# Reading a minibinder interface, swap by swap

A methionine sits on a loop of a Streptomyces anti-sigma factor antagonist, offering a flexible, greasy side chain for a partner to enclose. This protein was the target of a 68-residue minibinder. All structures and outcomes here come from computation, not from measured binding.

Target sequence: MSEREPNLDVDVEIRDARTAVLSVAGELDMDTAGRLADHLAEQLGEGRHHLVLDLSALGFMDSSGLNVLIRSVHRAREAGGDLYLAAPNPAVRRILEITGVTTTLPPHDHLAQALAAAGGGR

Starting binder: SRERARARGSRWFRRVRRRFRRGKSEEEQRELAREYYKEFLRRMGLDPDEVDPLVLSEEAFYKLLVYL

Here is the predicted structure of the unmutated complex.
């Protein structure tokens, strides 16, 4: 019988010298949120300060995941870039809305829109 | 009953949510959420008395418990 189904997968696609796309799949909770934070910090440390998070395959997020997003946008902005959220499913979008995170970190409906925003960030 | 999963934070949040739903009034739910919010901050390594304003707020934490 299968034991551990929930997990987090992060795929990193380098777009250019300043921009990376991180595609996340699975669940962001206390056990997995640190893995996403580590990937984001690694991209920042390598000079990619415009970070696009493709949320289209993310099925669940709790307070731990939200906290990583909030801290990561702060770190990206301190570095002169930004964090761009793309394509959350309805459940994740609702979580962002009800917690008020959309005020500071409004998601883009589609990845292409997030990429356009990242490319316009000077 | 032993180690079905190692999702400790996920288990903690689900247990908190279940107890949260047993609270009946909004006032009782907010008091419980405040207690669990302090524990959440400690689990993240933050002092509840010195909350970083760039961390998930207590109000947002409460709203998440209501939703999930």
């Amino acid at each position: 019988m299968s034991e551990r189904e929930p997990n987090l997968d992060v795929d990193v696609e380098i777009r250019d010298a300043r921009t990376a796309v991180l595609s996340v799949a699975g669940e962001l909770d206390m056990d997995t949120a640190g893995r996403l934070a580590d990937h984001l910090a690694e991209q920042l440390g390598e000079g990619r300060h415009h970070l696009v998070l493709d949320l289209s395959a993310l099925g669940f997020m709790d307070s731990s995941g939200l906290n990583v997003l909030i801290r990561s946008v702060h770190r990206a902005r301190e570095a002169g870039g930004d964090l761009y959220l793309a394509a959350p499913n309805p459940a994740v979008r609702r979580i962002l809305e009800i917690t008020g995170v959309t005020t500071t970190l409004p998601p883009h409906d589609h990845l292409a829109q997030a990429l356009a925003a990242a490319g316009g960030g000077r | 009953s032993r180690e079905r999963a190692r999702a400790r934070g996920s288990r903690w949040f689900r247990r908190v949510r279940r107890r949260f739903r047993r609270g009946k009034s909004e006032e009782e739910q907010r008091e419980l959420a405040r207690e669990y919010y302090k524990e959440f901050l400690r689990r993240m390594g933050l002092d509840p008395d010195e909350v970083d304003p760039l961390v998930l707020s207590e109000e947002a934490f409460y709203k998440l418990l209501v939703y999930l």

In the starting model, binder Trp12, Phe40 and Arg43 surrounded that methionine, target Met30. Binder Leu56 lay against the target helix bearing Ser63 and Asn67, while the binder's fourth helix covered target Ile95, Ile98 and Thr99. Each step made swaps in the running best, initially this starting binder.

## Step 1: F40W/L54D

According to the prediction, F40W/L54D made the binder far worse at holding the target. Phe40, in binder helix 3, had rested on target Met30, Ser63 and Ser64, and the loop residue Leu54 on target His74. The variant could not be placed reliably, so neither the larger ring nor the new charge could be blamed.

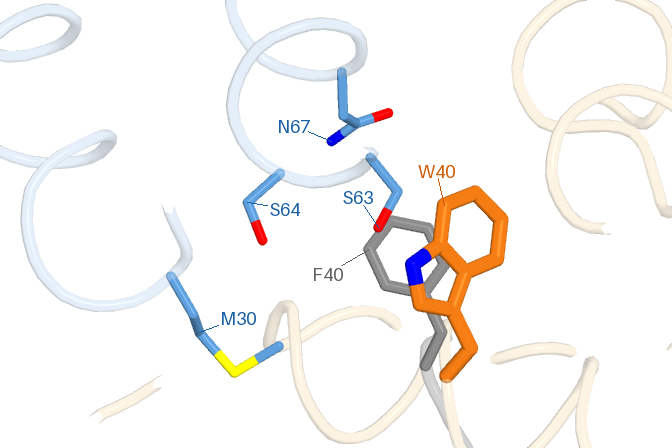
F40W overlaid on the earlier pose, with the old side chain gray, the new one orange, and target Met30, Ser63, Ser64 and Asn67 blue. Throughout, dashed lines are the polar contacts of just the one model drawn; the description keeps to bonds found in a majority of the models.

## Step 2: A7S/F40W

When A7S/F40W entered the running best, predicted binding was greatly weakened. Ala7, in binder helix 1, had only grazed target Asp31. Serine added a hydroxyl there, but no dependable complex emerged to show what either new residue did.

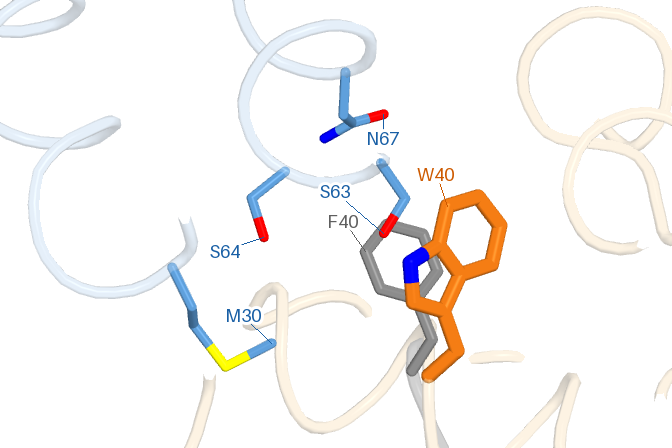
F40W on the earlier pose, beside target Met30, Ser63, Ser64 and Asn67.

## Step 3: A7L/R43Q

Carrying A7L/R43Q, the binder was expected to be much weaker than the running best. Glutamine shortened the helix 3 side chain that had leaned on target Met30, while leucine added bulk near target Asp31. Either could have hurt, but the variant's placement was uncertain.

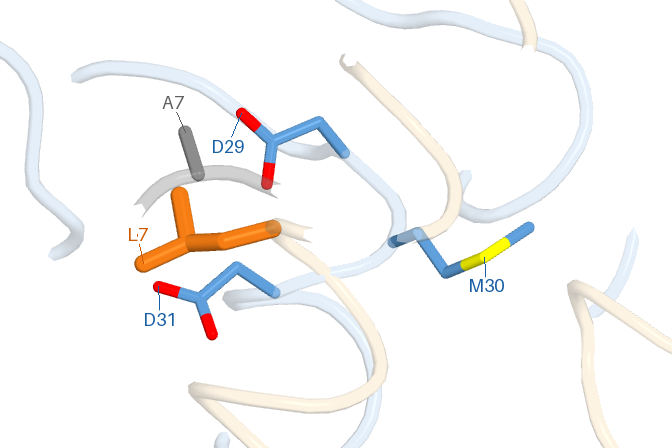
A7L on the earlier pose, beside target Asp29, Met30 and Asp31.

## Step 4: R21K/F40W

In the model, R21K/F40W appeared to impair binding severely. Arg21, in binder helix 2, had no lasting target contact, and lysine preserved its charge. Suspicion therefore fell on the tryptophan, though it was not tested alone and no trustworthy structure resulted.

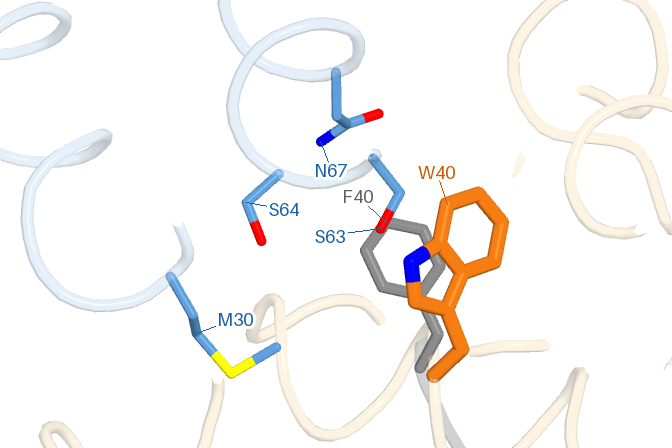
F40W overlaid on the earlier pose near target Met30, Ser63, Ser64 and Asn67.

## Step 5: A60L/L68F

For A60L/L68F, the computed binding outlook was strongly negative. Ala60, in binder helix 4, had sat against target Thr99, and the terminal Leu68 against target Phe60. Both swaps enlarged residues already in contact, so crowding was plausible, although the complex was too uncertain to confirm it.

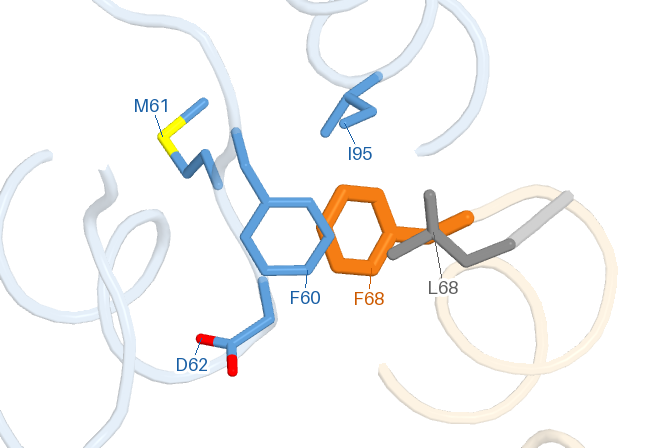
L68F on the earlier pose, beside target Phe60, Met61, Asp62 and Ile95.

## Step 6: L46V/L56Y

The prediction was that L46V/L56Y greatly loosened the binder's hold. In the binder's loop, Leu46 had brushed target Arg71, while Leu56 had nestled among target Ser63, Leu66 and Ile70, with a backbone hydrogen bond to Asn67. No convincing arrangement remained; perhaps tyrosine was too large and polar for that niche.

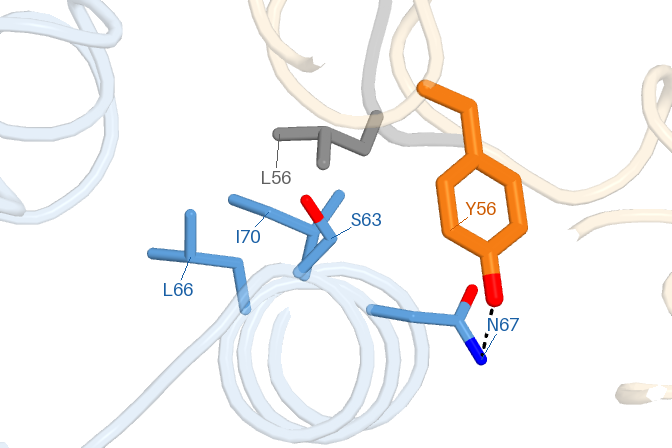
L56Y with target Ser63, Leu66, Asn67 and Ile70.

## Step 7: A60S/F61M

With A60S/F61M introduced, modelled binding fell sharply. These helix 4 neighbours had contacted target Thr99 and Ser63, respectively. Adding polarity and removing a rigid ring may have unsettled that face, but the new contacts could not be resolved. The starting design remained the running best.

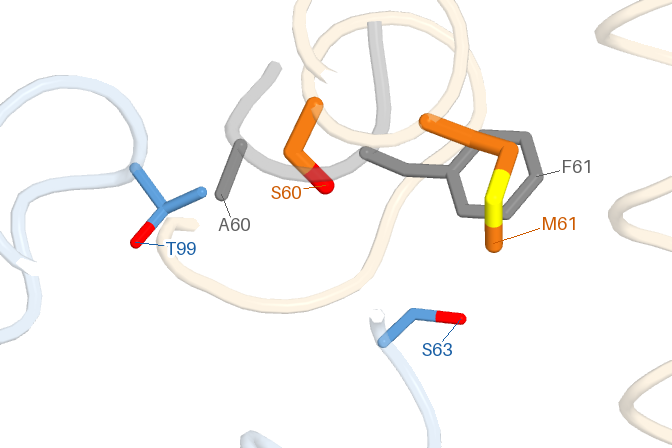
A60S and F61M with target Ser63 and Thr99.

## Step 8: F40W/V55T

Carrying F40W/V55T, the binder was predicted to be stronger, and it became the running best. Trp40 gave up phenylalanine's contact with target Met30, but hydrogen-bonded to target Ser63 and Ser64 and lay against both and Asn67. Binder Thr55, like the valine before it, only skimmed the target. Elsewhere, binder Met44 shifted from target Asn67 to Ser64, and binder Asp52 gained a salt bridge to target Arg71.

Tryptophan combines a broad ring with a hydrogen-bond donor, which plausibly suited this polar patch. Yet it had fared badly with three other partners, so the credit belonged to the pair. The contacts did not explain that dependence.

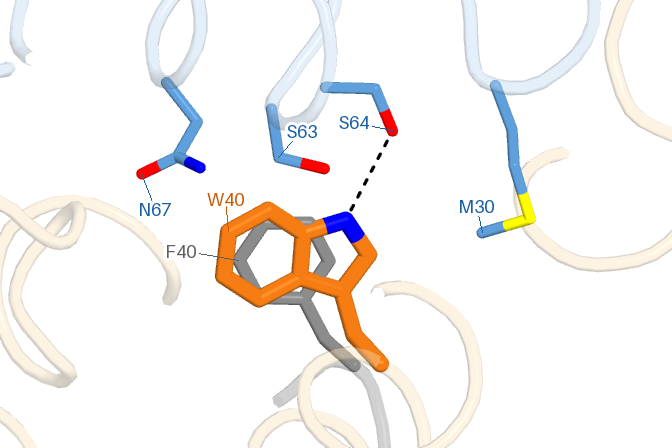
F40W with target Met30, Ser63, Ser64 and Asn67.

## Step 9: A5T/L46V

A5T/L46V appeared to have essentially no effect on predicted binding and was not kept. Binder position 5, in helix 1, had no stable target contact either way. Val46 lost a faint touch on target Asn67, while binder Gly9 gained a backbone hydrogen bond to target Asp31.

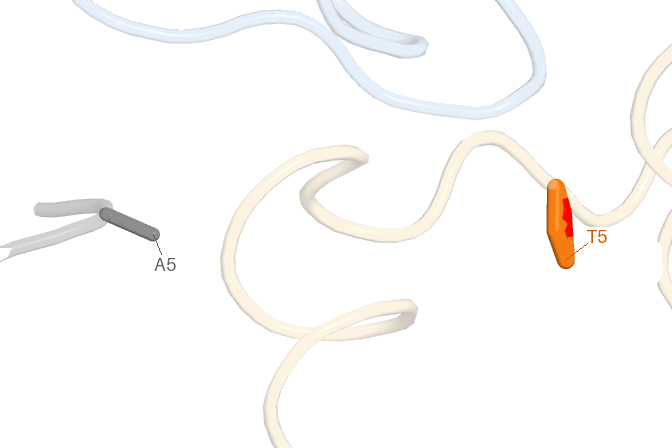
A5T with the old binder laid onto the new pose and no target residue close enough to draw.

## Step 10: G9F/D52S

The computed binding outlook for G9F/D52S was negative. Phe9 reached from a binder loop to target Phe60, where glycine had merely grazed target Asp29 and Asp31. Ser52, however, lost the salt bridge to target Arg71, which may have outweighed the added packing.

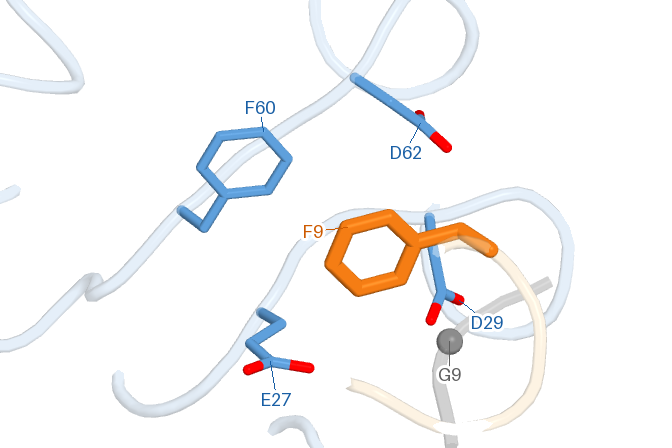
G9F with target Glu27, Asp29, Phe60 and Asp62.

## Step 11: F61Y/K63D

According to the prediction, F61Y/K63D left the binder far less able to hold the target. Tyrosine added a hydroxyl to the ring contacting target Ser63, and aspartate reversed a charge lightly touching target Ile98. Either might have disturbed helix 4, but no reliable complex showed how.

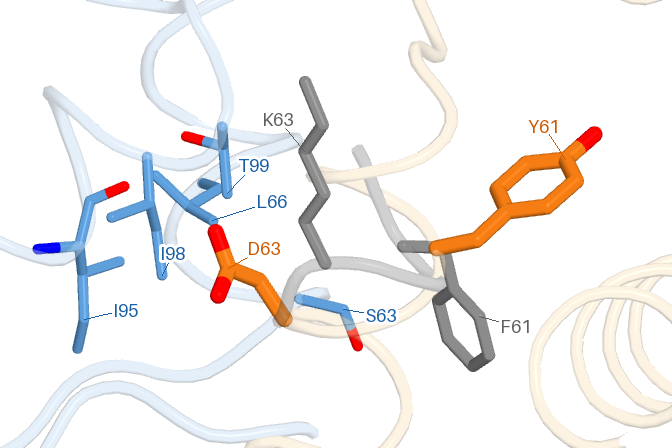
F61Y and K63D on the earlier pose, beside target Ser63, Leu66, Ile95, Ile98 and Thr99.

## Step 12: L46Y/L54D

When L46Y/L54D was introduced, predicted binding improved, and both swaps were carried forward. Tyr46 hydrogen-bonded to target Asn67, which leucine had scarcely reached, and binder Met44 gained contact with target Met30. Asp54 stayed against target His74, but lost leucine's packing with Arg71 and sat near the like-charged Glu78. The new hydrogen bond offered a possible explanation, though neither swap was isolated.

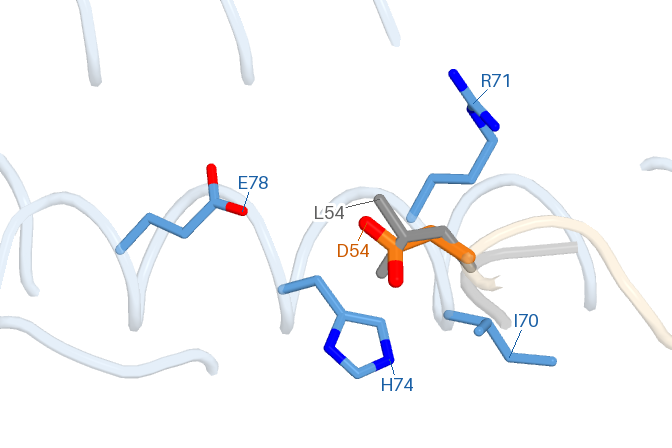
L54D with target Ile70, Arg71, His74 and Glu78.

## Step 13: M44L/K63L

With M44L/K63L, the binder was expected to be far weaker than the running best. Met44, in helix 3, had spanned target Met30 and Ser64, whereas Lys63 had only brushed target Ile98. The variant found no credible placement, leaving the cause open.

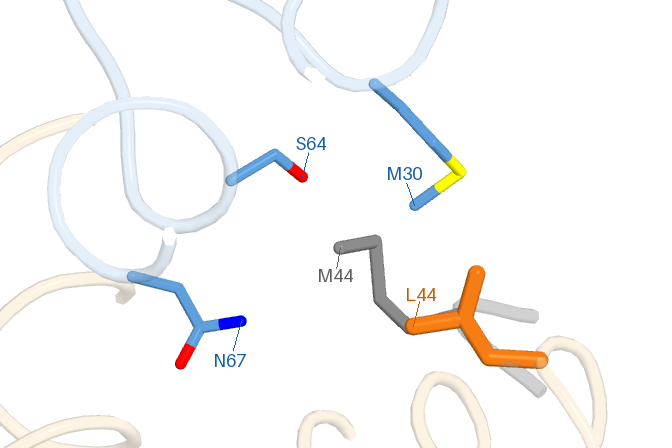
M44L on the earlier pose, beside target Met30, Ser64 and Asn67.

## Step 14: A5D/M44L

A5D/M44L appeared to leave modelled binding about the same and was not adopted. Asp5 made no steady contact, the shorter Leu44 only skimmed target Met30, Ser64 and Asn67, and binder Leu56 lost its packing against target Ile70. Leucine was thus tolerable here, suggesting that the previous loss arose from K63L or the combination.

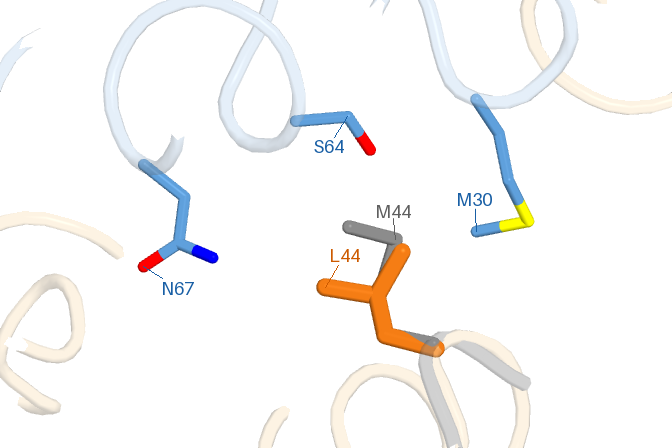
M44L with target Met30, Ser64 and Asn67.

## Step 15: R14D/D52M

For R14D/D52M, the predicted binding outlook was unfavourable. Asp14, in helix 2, lost arginine's light touch on target Phe60, and uncharged Met52 lost the salt bridge to target Arg71. Binder Asp54 took over that bridge and binder Ser10 hydrogen-bonded to target Asp31, apparently without making up the difference.

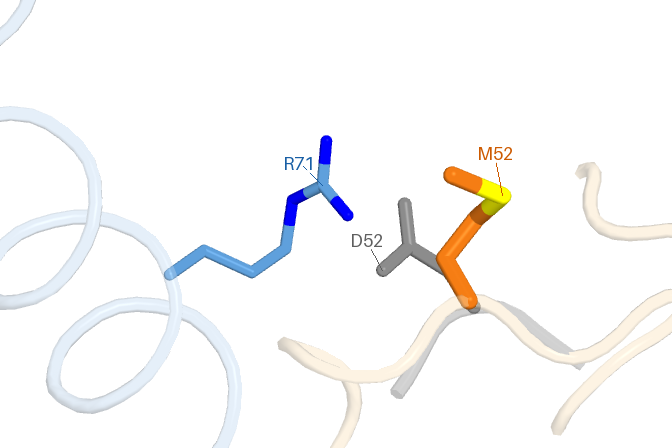
D52M with target Arg71.

## Step 16: R6K/G9A

By the prediction, R6K/G9A made the binder's hold far worse. Arg6, in helix 1, had no persistent target contact, but Gly9 had a backbone hydrogen bond to target Asp31 in the running best. Glycine permits loop shapes that other residues resist, which might explain why both alanine and phenylalanine accompanied losses. This variant's structure was too doubtful to check.

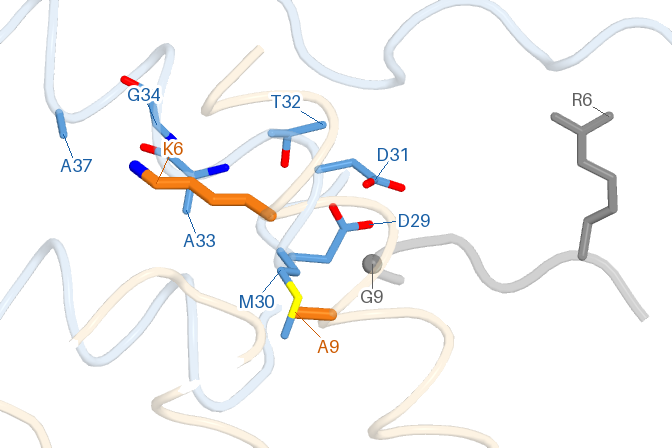
R6K and G9A on the earlier pose, near target Asp29, Met30, Asp31 and their neighbours.

## Step 17: W40Y/M44W

Introducing W40Y/M44W weakened predicted binding. Tyr40 hydrogen-bonded to target Asn67 and the Ser63 backbone but lost Ser64. Trp44 left target Met30 and spread over Ala33, Ser64, Asn67 and Val68. In the binder's loop, Tyr46 gained a hydrogen bond to target Arg71, Thr55 switched its bond from Arg71 to Asn67, and Leu56 lost packing against Asn67. The new contacts seemingly displaced a better arrangement.

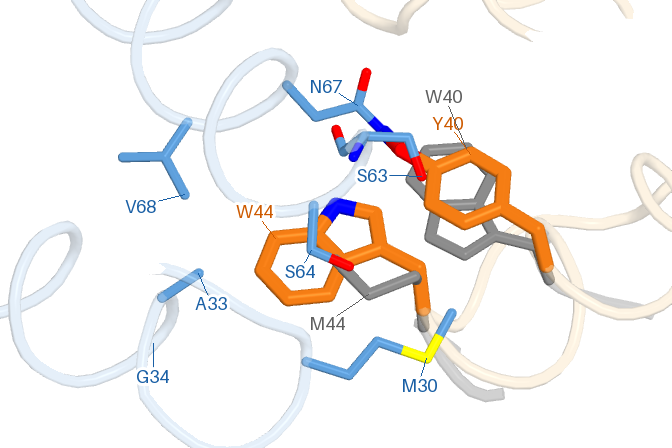
W40Y and M44W with target Met30, Ala33, Gly34, Ser63, Ser64, Asn67 and Val68.

## Step 18: F20V/R22E

Carrying F20V/R22E, the binder was predicted to be stronger and became the running best. Neither helix 2 position steadily contacted the target, before or after. Binder Tyr67 gained a backbone hydrogen bond to target Arg94, and binder Met44 lost target Met30. The contacts did not clearly explain the gain, which was presumably indirect.

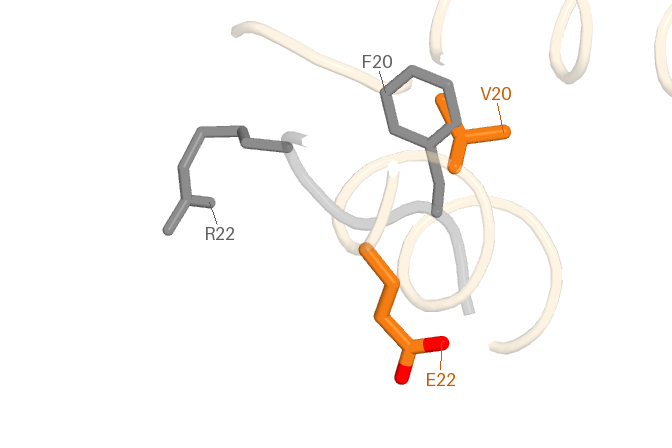
F20V and R22E, with no target residue close enough to draw.

## Step 19: R43A/M44K

R43A/M44K appeared to impair computed binding severely. Alanine removed the long side chain lying on target Met30, and lysine put a charge where methionine had met target Ser64. Both could have eroded helix 3's packing, although no dependable structure confirmed it.

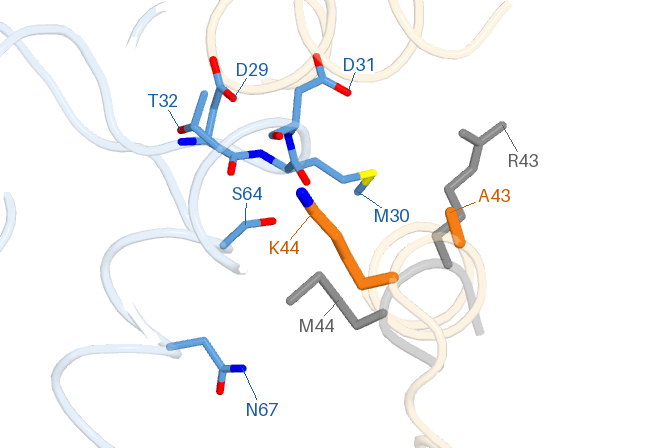
R43A and M44K on the earlier pose, beside target Asp29, Met30, Asp31, Thr32, Ser64 and Asn67.

## What the target wants from a binder

The overall best came from step 18 and carried F20V/R22E/F40W/L46Y/L54D/V55T. Its interface was modelled with confidence, and its predicted binding was far better than the start's.

Final binder: SRERARARGSRWFRRVRRRVREGKSEEEQRELAREYYKEWLRRMGYDPDEVDPDTLSEEAFYKLLVYL

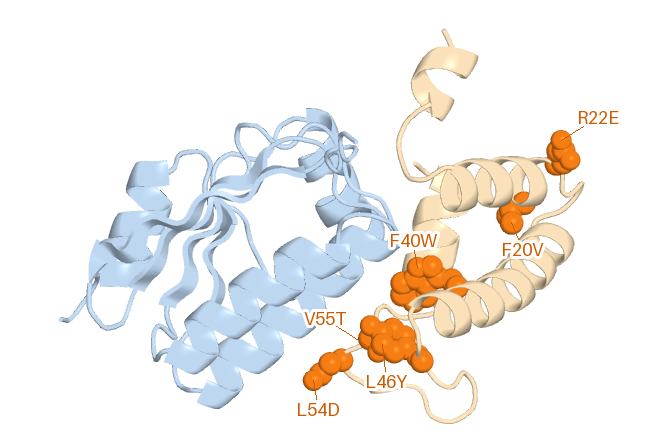
The final complex, with the target pale blue, the binder pale orange and side chains that differ from the start as orange spheres.

The predictions favoured aromatic side chains that could also hydrogen-bond along target Ser63, Ser64 and Asn67: binder Trp40, introduced with Thr55, and Tyr46, introduced with Asp54. They also favoured an acid at binder position 52 facing target Arg71, which Thr55 hydrogen-bonded as well.

Around this polar centre, the favoured design kept close packing. Binder Trp12 and Arg43 covered target Met30, binder Phe13 and Phe61 met target Ser63, and binder Leu56 fitted against target Leu66 and Ile70. Binder Ala60, Leu64 and Leu68 shared the patch around target Ile95, Ile98 and Thr99. Binder position 44 suited a medium-sized nonpolar residue, methionine or leucine.

The predictions argued against replacing binder Gly9, Asp52, Phe61 or Lys63, shortening Arg43, or enlarging Leu56 or Ala60. Each warning came from paired swaps, however, and Trp40 showed how much a residue's fate could depend on its partner.